# Binder design against 2-amino-4-hydroxy-6-hydroxymethyldihydropteridine pyrophosphokinase

Target sequence: MNQVYLGIGSNKNHPYFRINTVLKQINRIKTTSIIKRSSLYATKPLGPQAQPDFINSVIEIKTNLSPMELLYELQHLEKLHNRKKTKRWGPRSMDIDILIYNKLIMNTDKLVIPHPGLKYRDFVLLPLYEITSYGYEIPKYGKIMNLIKNL

Starting minibinder: MKRYSPDALSAGMDPELLKRELKAEAEFEKKTENVSREEYDRLFNKFQDRIDEIDEQFKKENQ

Here is the predicted structure of the unmutated complex.
């Protein structure tokens, strides 16, 4: 079983609804199960009529899929959620990123692990920090606390 | 950024809208308990259409 961290984000109507649904769909992927979920991180307070610009979370999963097999499964889920892709719609309604896969360092045209956004994105680092152990070290990039200090 | 419980997904919605969408979700989950991947994907697309219809109707009712 491989230890993997996924970044999950939605920036469309019902982002919290889409995140909850995609988590259930990730649990349906063969040999794959969710181990931990971070809190939801939003740019605006949630309210009865409020719609945040985006909501992000990070999850830990276990899987027997290789990095590329996992990528193909996650891209399928993104396609299911992002049914209308035009230049006018721009950002996707659902993004699922492989952040960390075991201690693997990988840099190909198709997949870069650890995900390069980990260096600078508070909406990834803060949820990841929430669900990792104190002093967690990200392959290639070092201790997560040092990256958070530089935000 | 504001931090929310993983189970706070519904707190940002109008309670009546949430009720309607949770009902649609329950129907979808029942229909998809024992189906092929291809059938699941087809039903999920219909479910998303249903959620869009509920959203549009709710907006009309509250204008």
């Amino acid at each position: 079983m491989n230890q993997v961290y996924l970044g999950i984000g939605s920036n469309k109507n019902h982002p919290y609804f889409r995140i909850n649904t995609v988590l259930k769909q990730i649990n349906r992927i063969k040999t794959t199960s969710i181990i931990k979920r971070s809190s939801l991180y939003a740019t605006k307070p949630l309210g009865p009529q409020a719609q945040p610009d985006f909501i992000n979370s990070v999850i830990e999963i276990k899987t027997n899929l290789s990095p590329m097999e996992l990528l193909y499964e996650l891209q399928h889920l993104e396609k299911l959620h992002n049914r209308k892709k035009t230049k006018r719609w721009g950002p996707r309604s659902m993004d699922i990123d492989i952040l960390i896969y075991n201690k693997l360092i990988m840099n190909t045209d198709k997949l870069v692990i650890p995900h390069p956004g980990l260096k600078y994105r508070d909406f990834v680092l803060l949820p990841l920090y929430e669900i990792t152990s104190y002093g967690y070290e990200i392959p290639k990039y070092g201790k997560i606390m040092n990256l958070i200090k530089n935000l | 950024m504001k931090r929310y419980s993983p189970d706070a997904l519904s707190a940002g919605m109008d309670p009546e809208l949430l009720k309607r969408e949770l009902k649609a979700e329950a129907e979808f989950e029942k229909k998809t308990e024992n189906v092929s991947r291809e059938e699941y994907d087809r039903l999920f697309n219909k479910f998303q259409d249903r959620i869009d219809e509920i959203d549009e109707q709710f907006k009309k009712e509250n204008q």

Every structure and binding outcome here is a computed prediction, not a measurement.

## Candidate 1

Q: How does R3F+Y40F, in the binder's strand and second helix, fare?

A: It comes out behind in the prediction. Binder F3 still touches target Y41 but lacks arginine's salt bridge to E130, while binder F40 cannot hydrogen-bond to target Q25. The binder also shifts, and this candidate cannot separate the two swaps' effects.

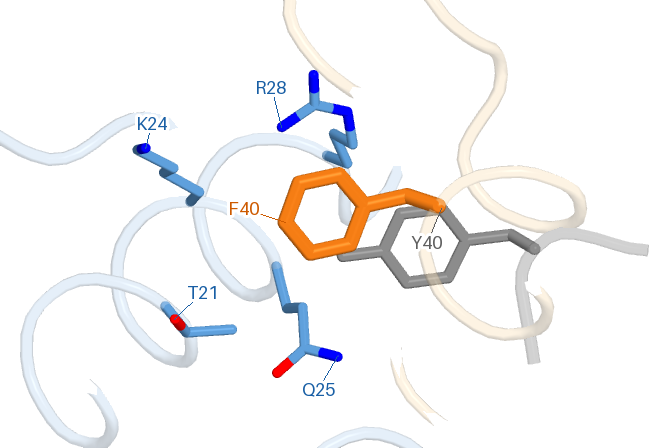
Y40F, with the old side chain gray, the new one orange, and target T21, K24, Q25 and R28 blue. These views use one predicted model apiece and draw its polar contacts as dashes; a bond that most other predictions lack is treated as absent in the text.

## Candidate 2

Q: What does the loop swap L9V do?

A: Predicted affinity holds about level, so the starting design stays. Leucine rests against target Y16 and L40, whereas the shorter valine only grazes Y16, F17 and N20. Leucine's packing seems to contribute little.

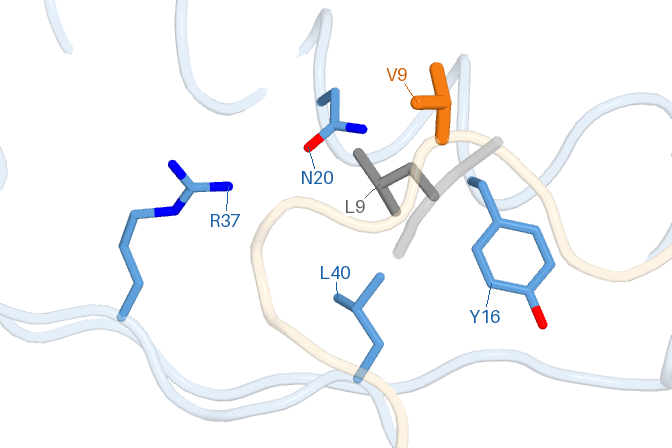
L9V with target Y16, N20, R37 and L40.

## Candidate 3

Q: What about a charge there, with L9E?

A: Predicted affinity falls. Glutamate leaves target L40, lies against P15 and Y16, and hydrogen-bonds to the Y16 backbone. That bond may not repay the cost of drawing a charge partly out of water.

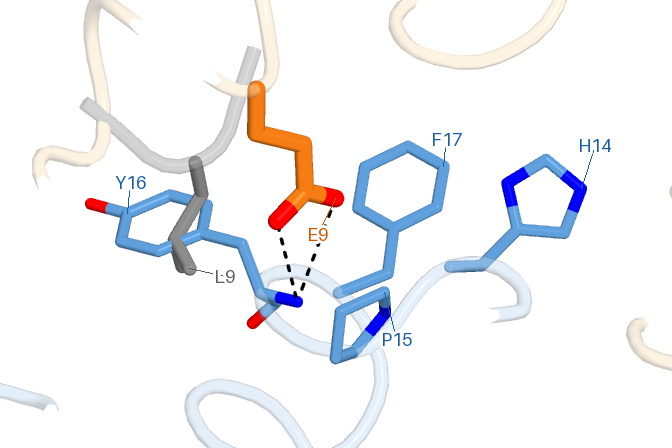
L9E near target P15 and Y16, with the old binder overlaid on the new pose.

## Candidate 4

Q: How does E29W+F44L, one swap in each helix, compare?

A: It is computed to be highly unfavorable. Originally, binder E29 forms a salt bridge with target K24, and binder F44 sits against target T21, L80 and H81. The candidate cannot be placed reliably, so its contacts and each swap's share are unknown.

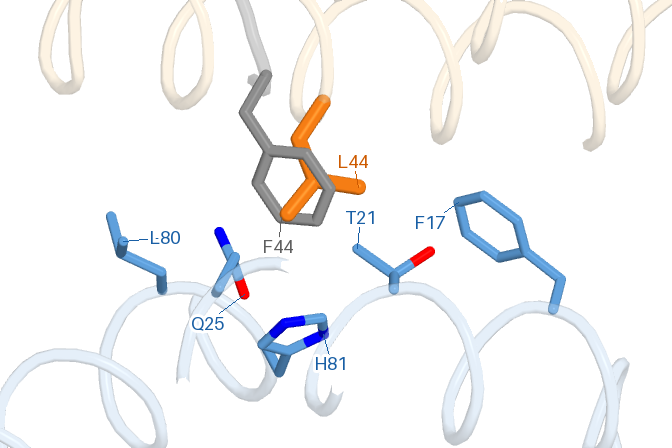
F44L with target T21, L80 and H81.

## Candidate 5

Q: Does M1V, at the binder's N-terminus, matter?

A: The prediction hardly moves, and the swap is not kept. Valine retains target Y41 and D122 and trades F123 for A42 and T43, apparently an even exchange.

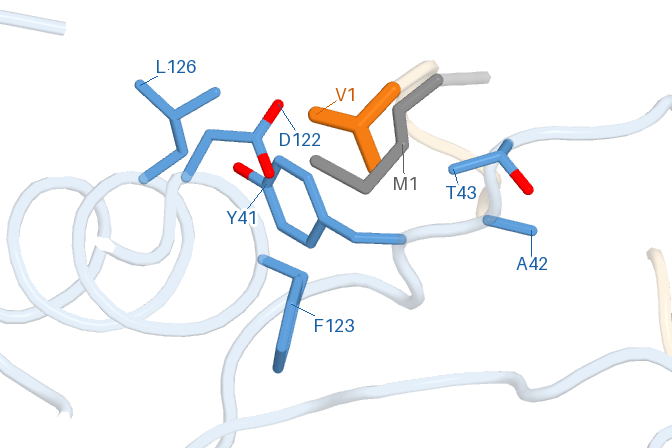
M1V with target Y41, A42, T43, D122 and F123.

## Candidate 6

Q: What follows from L9Q+E21D, in the loop and first helix?

A: The pair is expected to hurt. Binder Q9 loses target Y16 and only brushes L40. Binder E21 has no lasting contact, while D21 meets target H14, Y16 and F17, with hydrogen bonds to the backbone. However, the binder shifts, and its Y4 loses target P45 and L46. Neither swap can be blamed alone.

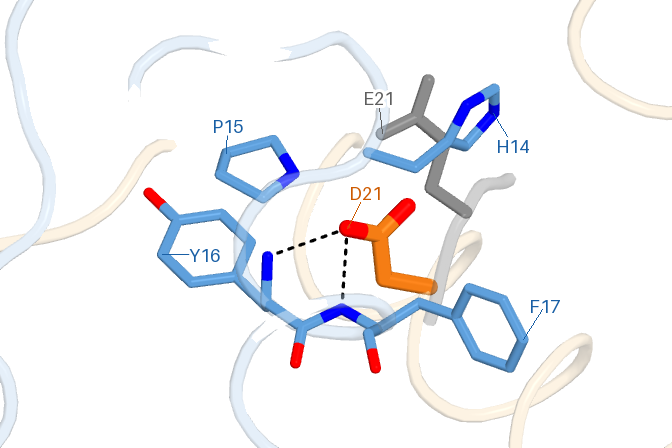
E21D near target H14, Y16 and F17, with the old binder overlaid on the new pose.

## Candidate 7

Q: What does Y40F do by itself?

A: Predicted affinity falls sharply. The ring still meets target Q25 and R28 and adds T21 and K24, but the hydrogen bond to Q25 disappears and the binder moves. Since only a hydroxyl is removed, that group probably helps hold the second helix in position.

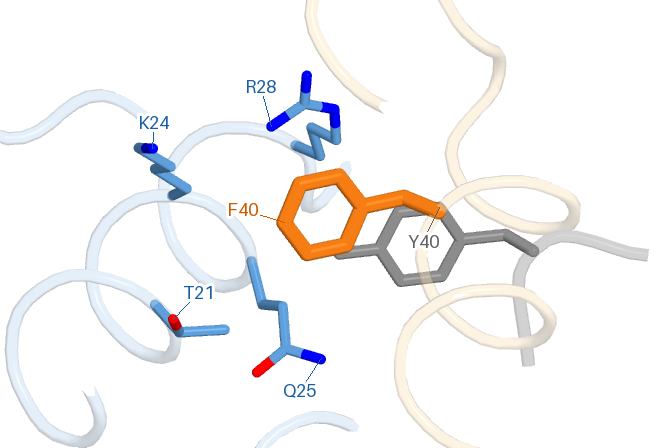
Y40F with target T21, K24, Q25 and R28.

## Candidate 8

Q: How does E21L, in the first helix, fare?

A: It comes out ahead in the prediction and becomes the best design so far. Where glutamate has no stable partner, leucine settles against target H14 and F17. A nonpolar side chain plausibly suits these rings, covering their faces without burying a charge.

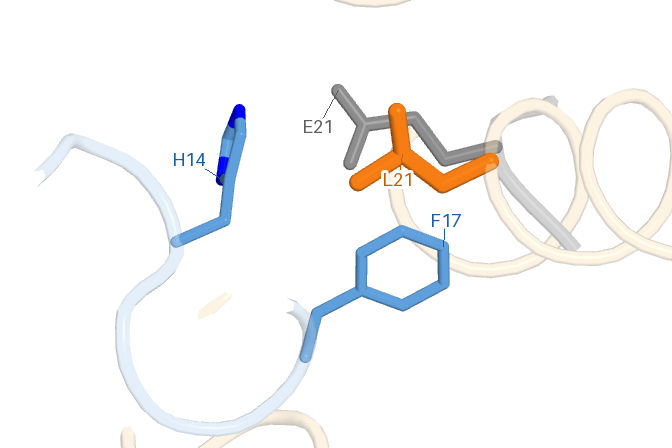
E21L with target H14 and F17.

## Candidate 9

Q: With E21L carried forward, what does L9V do?

A: It is computed to be roughly neutral, and leucine stays. Binder L9 now touches target N20, while valine makes no consistent contact, again suggesting that this packing is dispensable.

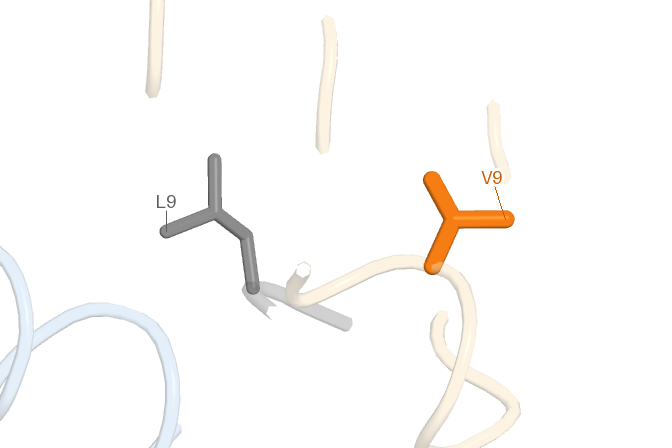
L9V, with the old binder overlaid on the new pose.

## Candidate 10

Q: What is the effect of F44Q, in the second helix?

A: It is expected to hurt. Phenylalanine lies against target T21, Q25, L80 and H81. Glutamine keeps L80 and hydrogen-bonds to Q25 and H81, but these bonds apparently cannot replace a broad nonpolar ring.

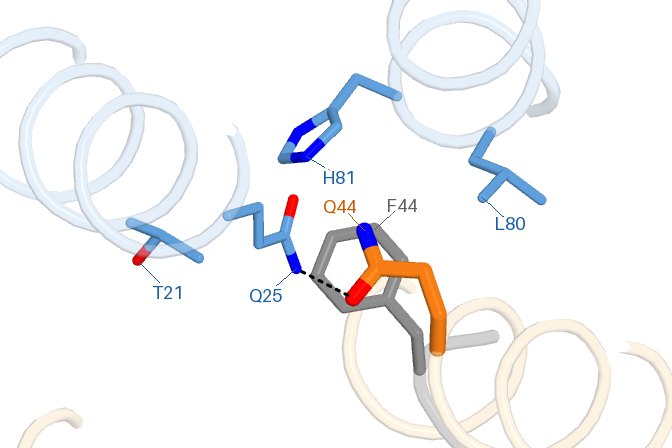
F44Q with target T21, Q25, L80 and H81.

## Candidate 11

Q: How does A11P+N45H, in the loop and second helix, compare?

A: Predicted affinity rises, and both swaps join E21L in the best design so far. Histidine rests against target L80 and R83, which asparagine scarcely reaches. Proline keeps alanine's contact with target Y16 and may stiffen the loop. Either swap, or both, could explain the gain.

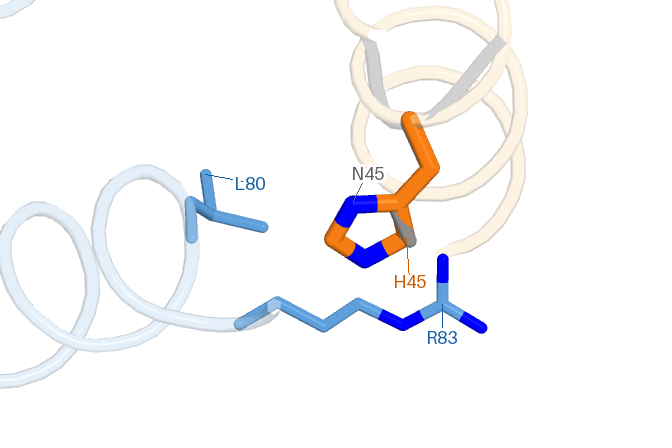
N45H with target L80 and R83.

## Candidate 12

Q: What happens with two more aromatics on the second helix, D41Y+D49W?

A: The candidate comes out far behind in the prediction. Binder Y41 touches target H76 and L80 but loses aspartate's hydrogen bond to H76. Binder W49 reaches target T86 from a position with no regular partner. The lost bond or the added bulk could be responsible.

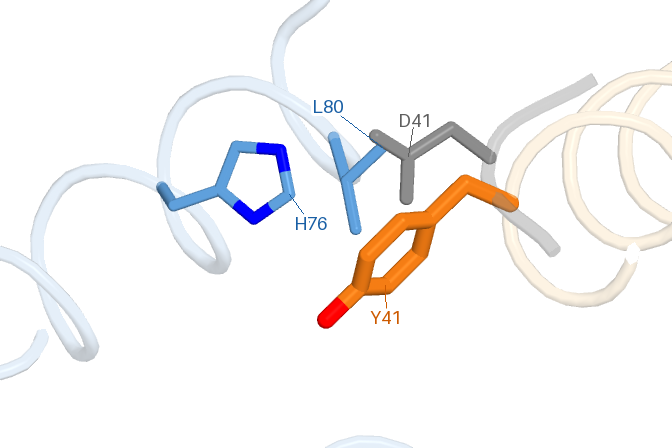
D41Y with target H76 and L80.

## Candidate 13

Q: And D49E+D55Y, on the same helix?

A: This pair is computed to be strongly unfavorable. Binder position 49 remains unengaged, while binder Y55 stays against target H14 without aspartate's hydrogen bond. That loss is a plausible cause, though neither swap is tested alone.

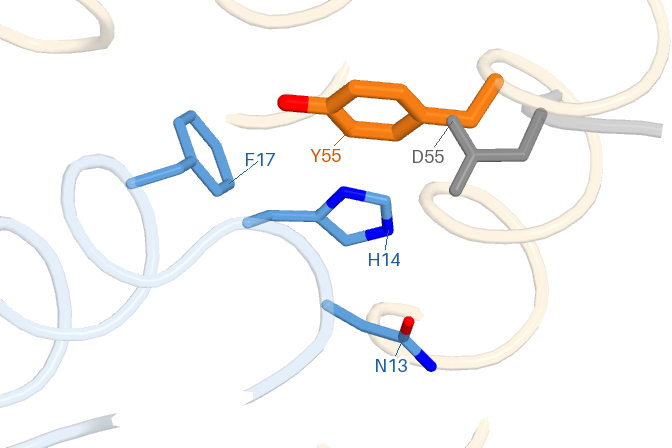
D55Y with target N13, H14 and F17.

## Candidate 14

Q: Where does E25K+I51Y, one swap per helix, land?

A: It lands behind in the prediction. Binder K25 replaces a salt bridge to target K24 with a like charge nearby, and its hydrogen bond goes to target N20 instead of T21. Binder Y51 keeps target F17 but loses R18. Both repulsion and lost packing may contribute.

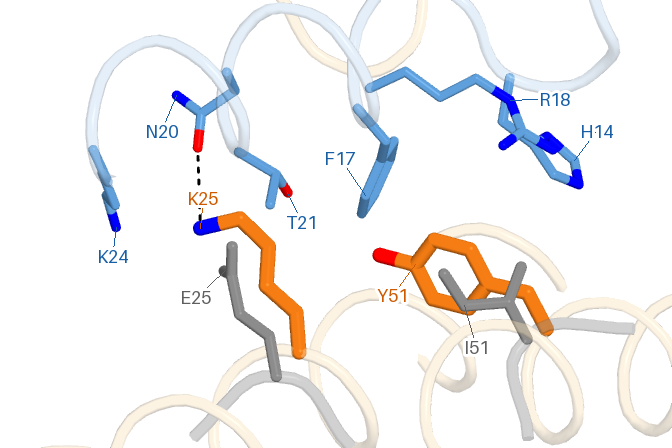
E25K+I51Y with target F17, R18, N20, T21 and K24.

## Candidate 15

Q: What does L21R do in the first helix?

A: Predicted affinity falls steeply. Arginine keeps leucine's partners, target H14 and F17, and adds a hydrogen bond to H14, so these contacts alone do not explain the drop. Its charge may be unwelcome near target R18, which loses its contacts with binder I51 and D52.

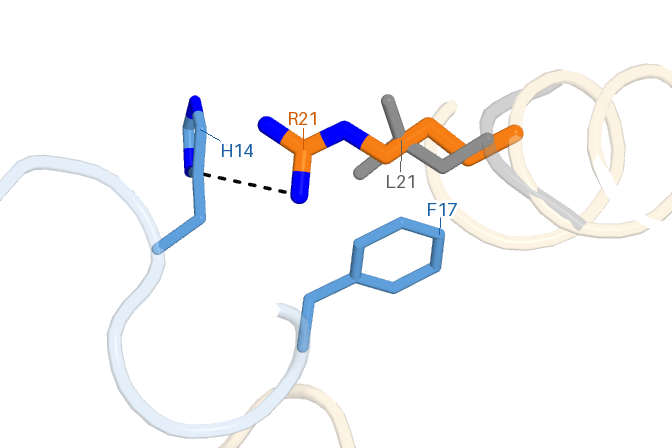
L21R with target H14 and F17.

## Candidate 16

Q: How does F44E, in the second helix, fare?

A: It is expected to hurt greatly. Phenylalanine leans on target L80 and H81; glutamate, like glutamine earlier, keeps L80 and hydrogen-bonds to Q25 and H81. Both results suggest a preference for a nonpolar ring, and partly burying a charge probably adds a cost.

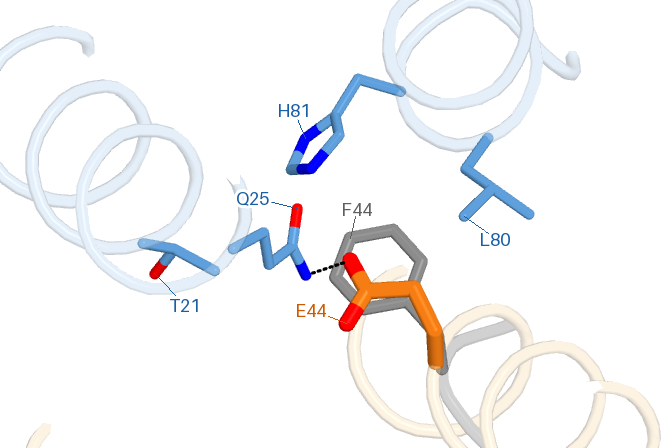
F44E with target T21, Q25, L80 and H81.

## What the target wants

The overall best is candidate 11, carrying E21L+A11P+N45H, which comes out far ahead of the start in the prediction.

Final sequence: MKRYSPDALSPGMDPELLKRLLKAEAEFEKKTENVSREEYDRLFHKFQDRIDEIDEQFKKENQ

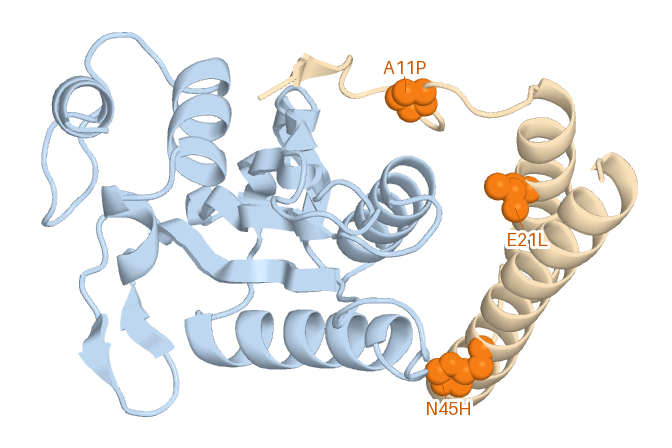
The final complex, with the target pale blue, the binder pale orange and the changed side chains as orange spheres.

The predictions favor nonpolar cover on two target patches. Around target H14 and F17, they favor leucine at binder position 21, with binder F47 and I51 also covering F17. At target L80 and H81, they favor binder F44. Binder H45 and P11 are supported only as a pair.

They also favor specific polar partners around those patches, most clearly the binder Y40 hydroxyl for target Q25. Paired swaps suggest, less firmly, keeping binder E25 and E29 for target K24, binder D41 for target H76, binder D55 for target H14, and binder R3 for target E130. In the model, the binder's strand also pairs its backbone with target L40 and A42.

Binder positions 1 and 9 tolerate valine. The predictions disfavor glutamate at 9, arginine at 21, phenylalanine at 40, and glutamine or glutamate at 44. Trading a nonpolar side chain for a polar one at 9, 21 or 44 is expected to hurt even when it brings new hydrogen bonds.